# Side-chain swaps in a minibinder against an HTH APSES-type domain-containing protein

The target is an HTH APSES-type domain-containing protein from Lichtheimia.

Target sequence: MDPINRQPHEPTLAAFYWEDQSTLCYHLDVNGILVSRRHDNDMVNGTKLLNLTGISRTRRDTILRGIENGVVIRVGPLHLKGIWIPYHSALELANGYDIMDRVRPLFVENPSEVVSWAATAQYNRLPASSSL

Starting minibinder sequence: SEEKEKEIEKIKQKLEKLESSLNAVVNLLDKINKEKKKIGGKDEEEYEKLTEEEERLFKAFQAIQRKFAKEFEKLKKLLAQ

This is the structural model for those sequences.
Amino acid sequence: MDPINRQPHEPTLAAFYWEDQSTLCYHLDVNGILVSRRHDNDMVNGTKLLNLTGISRTRRDTILRGIENGVVIRVGPLHLKGIWIPYHSALELANGYDIMDRVRPLFVENPSEVVSWAATAQYNRLPASSSL
Amino acid sequence: SEEKEKEIEKIKQKLEKLESSLNAVVNLLDKINKEKKKIGGKDEEEYEKLTEEEERLFKAFQAIQRKFAKEFEKLKKLLAQ
């Protein structure tokens, strides 16, 4: 099944209004790590994306600093902090580190079409201070 | 029981309507986002009008999502019995 054309009853993303940035975000929970894509400009939290790879923190920082147009978010919920990177850069990382199968819903053309409102309800119950 | 099954069906119908409303709000937010990208900084008045509409839609999203979450929790409790 092509993740871009998945049936509505297998949605995987939670949606969250990120008030500080005035945008919706889409979140995917991958084994307890929340990886997010913002709606307004399609940027992806590269820090959380690379956490999936198991690569050392030093190497992850080096990789992310080498990506043009990254934006550092230093305040707010833990899963939103990090270096946000452009969509295509995030896609290249996901393919390059062979994690695309785990994160594919985050990269669909229209993430609003694959939101699970059940997952969204569950996400809103998580504590903001979670190490995730 | 028949009474429990009727309550479950009522909640499922409410959830379906709330989902339809949430999908509609997100679709409108998608359209506004695309329009704001076309305008950029070229028409400050129109951009601000779109931003105000966006803010109303974000508030609607939050209100509807909260209602969905409450009904969903009721359903989970009934199914766990």

All structures and binding outcomes here are computed predictions, with no experiment behind them.

## Variant 1: F72M

If the binder is edited by F72M, it is predicted to bind the target much less strongly. Phe72, in the binder's second helix, rests against Ala118 on a target helix, whereas methionine only grazes it. The binder's Leu29 also loses contact with the target's Leu24. A flat, rigid ring probably covers the small alanine better than a flexible chain can. The starting design remains the incumbent, the best design so far.

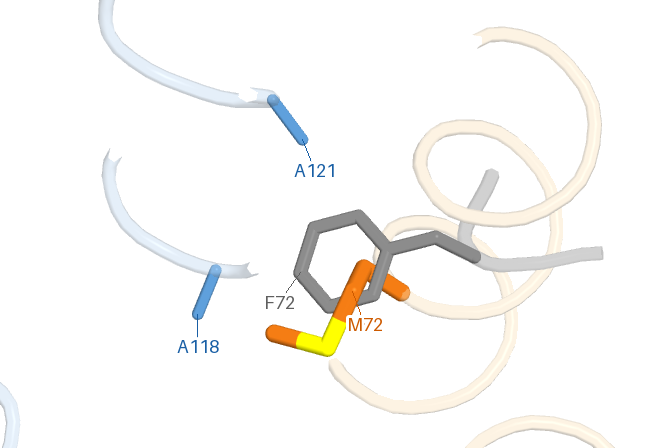
F72M beside the target's Ala118 and Ala121, with the old side chain in gray, the new one in orange and target residues in blue. Each close-up shows one of several predicted models, with close polar atoms joined by dashes; the text counts only contacts that most of the models share.

## Variant 2: L22M and N33Y

Should the binder carry L22M and N33Y, its predicted affinity falls sharply. Both positions lie in its first helix, where Leu22 touches the target's Trp117, and Asn33 meets the target's His39 and Asp40 while hydrogen bonding to the His39 backbone. The variant cannot be placed reliably on the target, so its contacts are unknown. A bulky tyrosine may crowd that loop, but either swap could be responsible, and both are dropped.

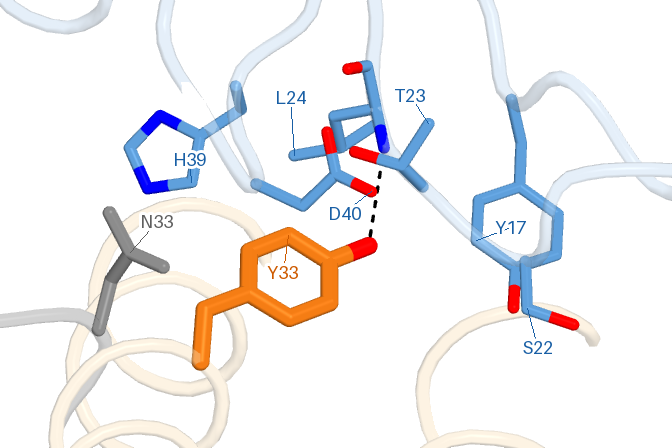
N33Y with target residues including His39, Asp40 and Leu24.

## Variant 3: F58L

Once F58L is made, the binder is expected to grip the target more tightly than the incumbent does. From the second helix, leucine reaches the same target strand residues as phenylalanine: Tyr17, Ser22, Thr23 and Leu24. The binder's nearby Phe61 also gains a contact with the target's Phe16. The more compact hydrophobic side chain may let the helix settle better against the strands. This variant becomes the incumbent.

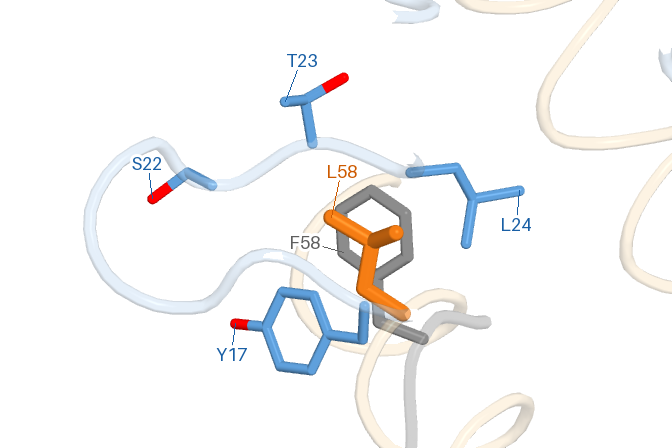
F58L with the target's Tyr17, Ser22, Thr23 and Leu24.

## Variant 4: E19D and Q65E

For E19D with Q65E, predicted binding is lower. Shortening Glu19 in the binder's first helix preserves its contact with the target's Trp117 but breaks its salt bridge to Arg6. In the second helix, Glu65 still meets the target's Thr120, leaves Asn124 and pairs with Arg125, which loses its salt bridge to the binder's Glu73.

The new ion pair thus only replaces an existing one, while another disappears. That may outweigh the added contacts of the binder's Phe68 and Ala69 with the target's Ala118 and Arg125, respectively. Neither swap is kept.

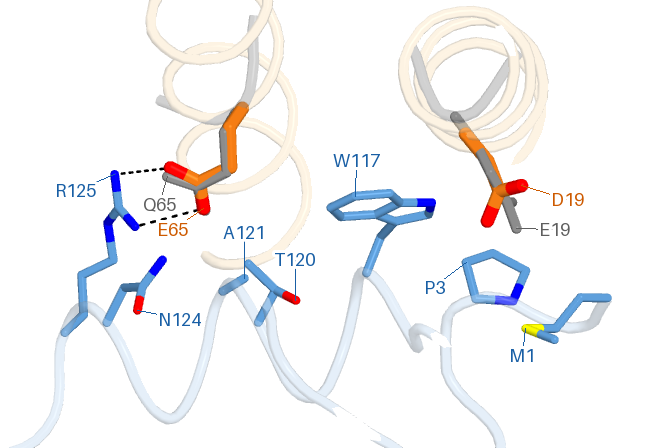
Q65E and E19D with target residues including Trp117, Thr120, Asn124 and Arg125.

## Variant 5: F68Y

Engineered into the incumbent, F68Y preserves predicted binding. Either ring at this second-helix position lies against the target's Trp117 and Ala121. The added hydroxyl finds no hydrogen-bond partner on the target, so the shared ring appears to do the work. The incumbent keeps Phe68.

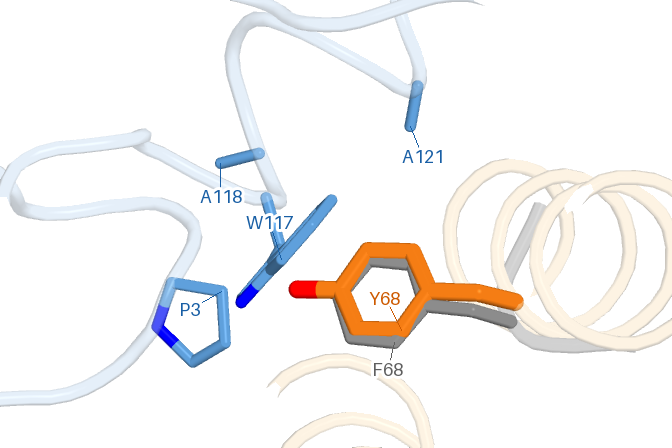
F68Y with the target's Pro3, Trp117, Ala118 and Ala121.

## Variant 6: E19I and N33L

The modelled complex bearing E19I and N33L is likely looser than the incumbent's. The binder's Ile19 touches the target's Pro3 and Trp117 but cannot form a salt bridge with Arg6. Its Leu33 touches the target's His39 and Asp40 but lacks asparagine's hydrogen bond to the His39 backbone. Extra nonpolar contact seems a poor exchange for these polar interactions, although the two effects cannot be separated. Both swaps are discarded.

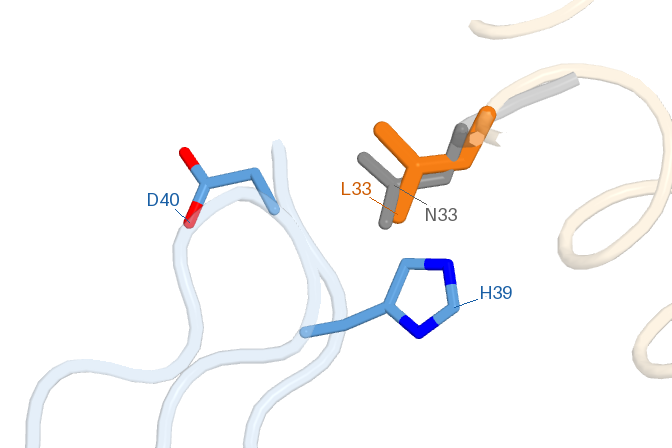
N33L with the target's His39 and Asp40.

## Variant 7: K12R and L29S

If the first helix is edited by K12R and L29S, the binder is predicted to bind far less strongly. Arg12 retains the positive charge of Lys12 yet does not maintain its salt bridge to the target's Asp2. Small, polar Ser29 only brushes the target's Leu24 and His39, where leucine made a hydrophobic contact with Leu24.

The binder's Val26 now reaches that target leucine, while its Leu58 loses the target's Ser22. Both the missing ion pair and the thinner packing could contribute, and the incumbent stands.

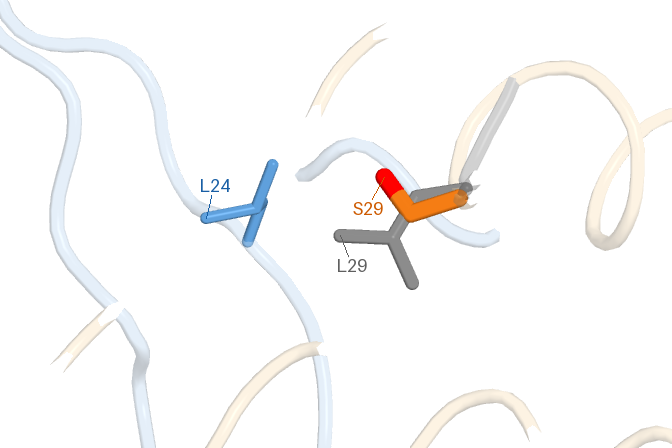
L29S with the target's Leu24.

## Variant 8: E55R and F61Y

Should the second helix carry E55R and F61Y, predicted affinity holds roughly steady. The binder's Glu55 only skims the target's Ser22, and arginine finds no lasting partner. Tyr61 retains the ring's contacts with the target's Ala15, Tyr17, Leu24 and Trp117, losing Phe16 but gaining a hydrogen bond to the Ala15 backbone. That gain may simply offset the lost contact or the cost of taking a hydroxyl out of water. Neither swap is adopted.

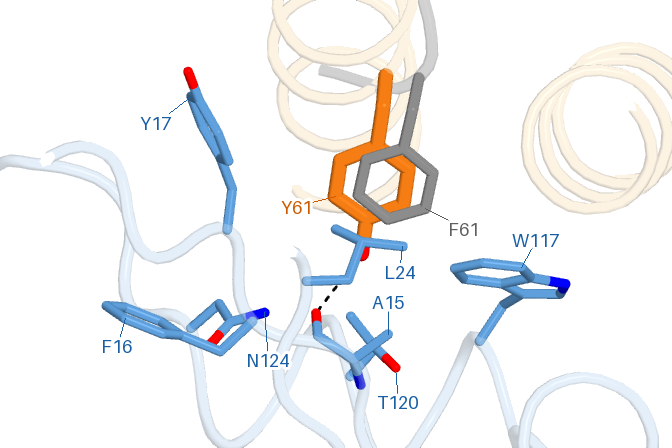
F61Y with target residues including Ala15, Phe16, Tyr17, Leu24 and Trp117.

## Variant 9: V26N

Once V26N is made, the binder is expected to grip much more loosely than the incumbent. Val26, in its first helix, nestles against the target's Ser112 and Trp117. With asparagine there, no trustworthy binding arrangement emerges. This single swap suggests a need for a compact, nonpolar side chain, since an amide is costly to bury without hydrogen-bond partners. Valine stays.

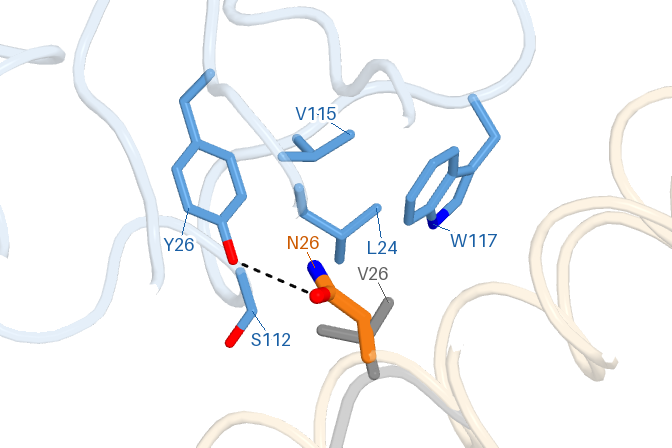
V26N with target residues including Leu24, Ser112, Val115 and Trp117.

## Variant 10: Q65H

For Q65H, computed binding is lower. The binder's His65 meets the target's Thr120 and Asn124, as glutamine does in the incumbent, and adds a hydrogen bond to Asn124. The contacts do not explain the decline, and they show that an extra hydrogen bond is no guarantee of improvement. Gln65 is retained.

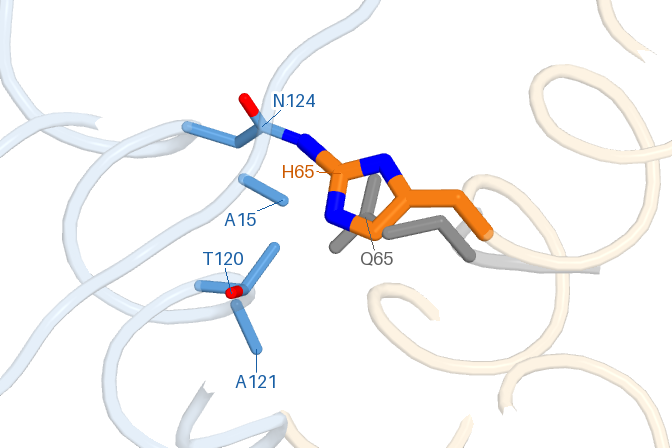
Q65H with the target's Ala15, Thr120, Ala121 and Asn124.

## Variant 11: E55D and F72A

Engineered into the incumbent, E55D and F72A loosen predicted binding. The binder's position 55 merely exchanges a glancing contact with the target's Ser22 for one with Tyr17. Its Phe72, however, spans the target's Ile4, Ala118, Ala121 and Gln122, whereas alanine scarcely reaches Ala121. Removing the ring is the likelier cause, in keeping with F72M, though this pair does not isolate it. Both swaps are set aside.

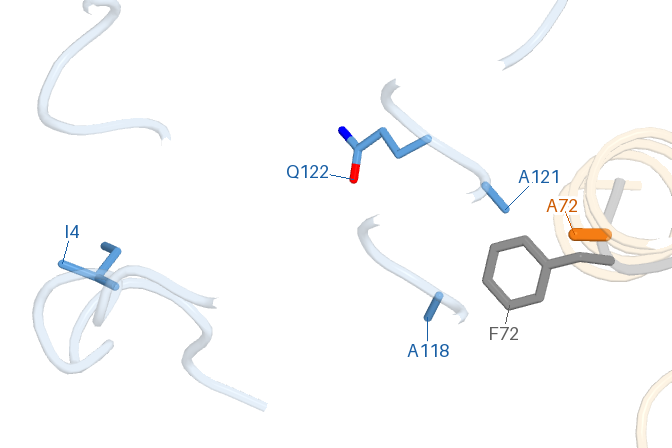
F72A with the target's Ile4, Ala118, Ala121 and Gln122.

## Variant 12: K12R and L58M

The modelled complex bearing K12R and L58M is likely much looser than the incumbent's. The binder's Arg12 again fails to hold the salt bridge to the target's Asp2. Met58 keeps the target's Tyr17 and Thr23 but loses Ser22 and Leu24, and the binder's Asn33 loses its hydrogen bond to the target's His39 backbone.

Methionine may fit the strands less well than branched leucine. However, K12R also appears in variant 7 and could account for much of both declines. The incumbent is unchanged.

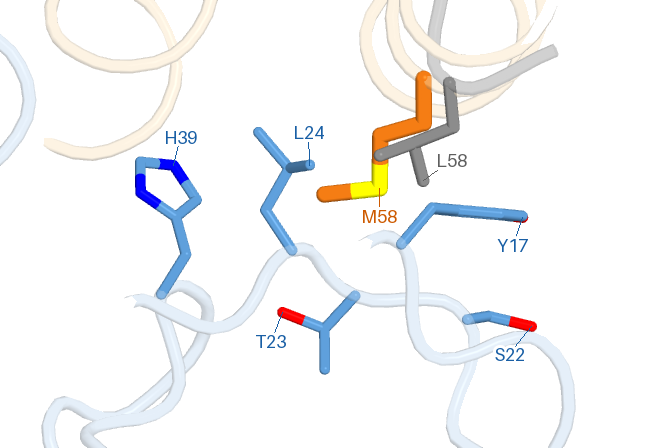
L58M with the target's Tyr17, Ser22, Thr23, Leu24 and His39.

## Variant 13: N33K and E73F

If the binder is edited by N33K and E73F, it is predicted to bind more strongly. Lys33 preserves the contact and backbone hydrogen bond with the target's His39 and adds a salt bridge to Asp42. The binder's Lys37 loses its own bridge to Asp42, and Lys33 comes near the target's positively charged Arg37, so the electrostatic gain is uncertain.

In the second helix, Phe73 gives up glutamate's salt bridge to the target's Arg125 and instead lies across Ala121, Gln122 and Arg125. An aromatic face suits the nonpolar portions of these side chains and plausibly extends the patch covered by the binder's Phe72. Neither swap can be credited alone, and both enter the new incumbent.

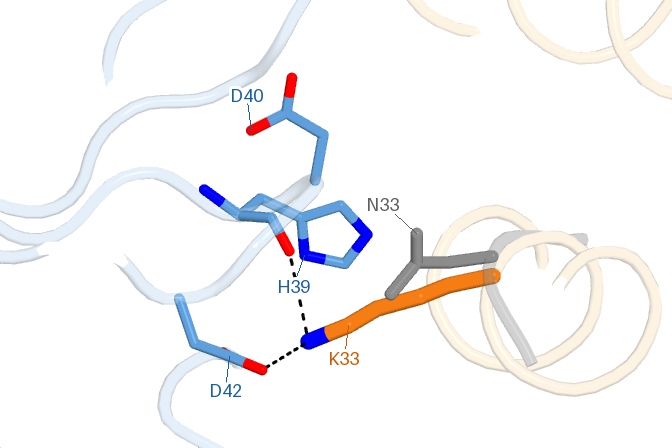
N33K with the target's His39, Asp40 and Asp42.

## Variant 14: L29A and F72I

Should the binder carry L29A and F72I, its predicted affinity falls steeply. Leu29 meets the target's Leu24 and makes a backbone hydrogen bond with His39, but alanine is left with only faint contact to either. Ile72 retains the target's Ala121 while losing Ala118 and Gln122.

The binder also moves on the target: its Leu58 leaves Ser22, and its Phe73 leaves Ala121 and Arg125. Trimming a support on each helix probably unseats it. Neither swap is carried forward.

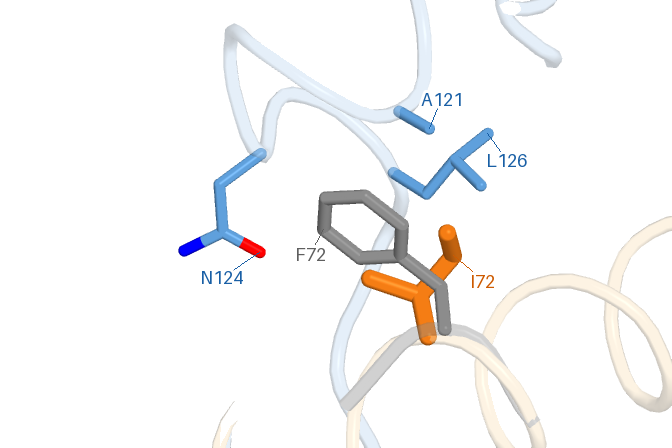
F72I with the target's Ala121, Asn124 and Leu126, the old binder superimposed on the new pose.

## Variant 15: V26Y and K76T

Once V26Y and K76T are made, the binder is expected to grip far more loosely than the incumbent. The new tyrosine touches the target's Leu24, Tyr26, His39 and Ser112 and hydrogen bonds to that target tyrosine, but gives up valine's contact with Trp117. The binder's Asp30 gains contact with the target's His39 while losing its hydrogen bond to Ser112, and its Phe61 loses the target's Tyr17.

Position 76, in the second helix, only trades a marginal contact with the target's Gln122 for one with Ile4. The likelier problem is therefore a ring too large for valine's place. The incumbent stands.

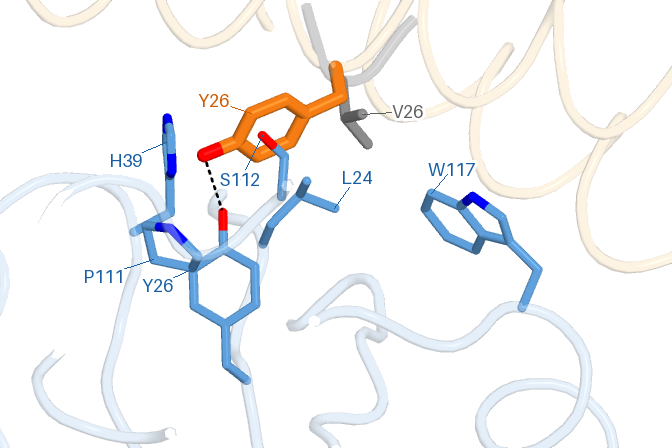
V26Y with target residues including Leu24, Tyr26, His39, Ser112 and Trp117.

## Variant 16: F72Y

For F72Y, predicted binding is essentially steady. The binder's tyrosine still covers the target's Ala118 and Ala121, and its contact with Gln122 becomes a hydrogen bond. Set beside methionine, alanine and isoleucine, this suggests that the aromatic ring is what matters here. The incumbent keeps Phe72.

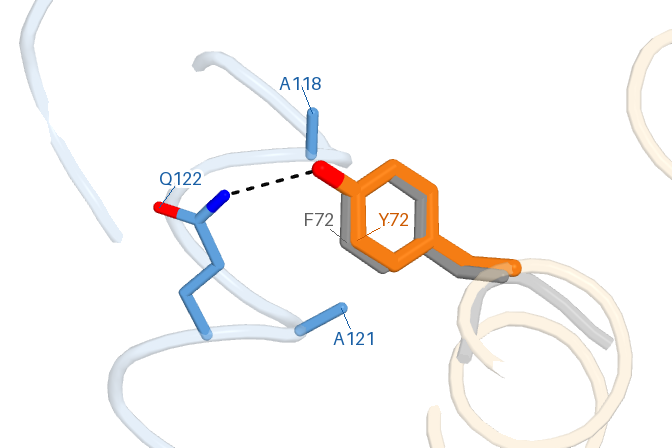
F72Y with the target's Ala118, Ala121 and Gln122.

## Variant 17: A69Q and F72Y

Engineered into the incumbent, A69Q and F72Y leave predicted binding about the same. In the second helix, Gln69 keeps alanine's contact with the target's Ala121 and adds hydrogen bonding to the backbone at Ala121 and Asn124. The binder's Tyr72 meets the target's Ala118, Ala121 and Gln122, again hydrogen bonding to the glutamine. Since F72Y alone is neutral, A69Q appears to add little, perhaps because its bonds only replace bonds to water. Neither swap is kept.

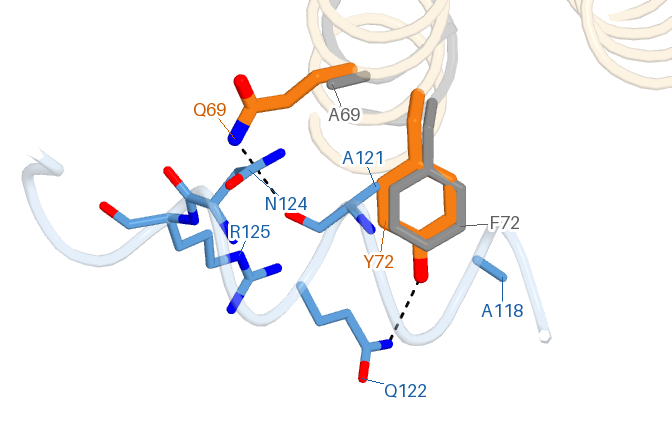
F72Y and A69Q with the target's Ala118, Ala121, Gln122, Asn124 and Arg125.

## The resulting design

The best design is variant 13, which carries F58L, N33K and E73F. Its interface is modelled with confidence, and it is predicted to bind far better than the starting design.

Final sequence: SEEKEKEIEKIKQKLEKLESSLNAVVNLLDKIKKEKKKIGGKDEEEYEKLTEEEERLLKAFQAIQRKFAKEFFKLKKLLAQ

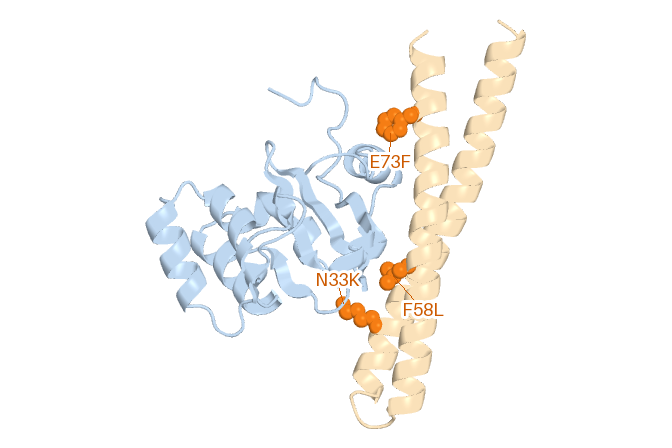
The whole final complex, with the target in pale blue, the binder in pale orange and the side chains that differ from the start as orange spheres.

## What this target wants from a binder

The predictions favor hydrophobic coverage of the target's Trp117 and its neighboring strands. Binder residues Leu22, Val26, Phe61 and Phe68 surround the tryptophan, while Leu29 and Leu58 meet the target's Leu24. Position 26 does best with compact, nonpolar valine, and position 58 prefers leucine to phenylalanine. Along the target helix bearing Ala118 and Ala121, the predictions favor an aromatic ring at binder position 72, with Phe73 beside it. Tyrosine is tolerated at 61, 68 and 72 without evident gain.

Among polar contacts, the best design has Asn23 hydrogen bonded to the target's Trp117, Asp30 to Ser112, and Lys33 to the His39 backbone, with a salt bridge to Asp42. The support for Lys33 and Phe73 applies to them as a pair.

The predictions argue against a polar or bulky residue at binder position 26, a nonaromatic one at 72 and histidine at 65. Less directly, because the evidence comes from paired swaps, they discourage shrinking Leu29 or replacing Lys12, Glu19 or Leu58. Throughout, preserving the fit of the hydrophobic side chains appears to matter more than adding hydrogen bonds.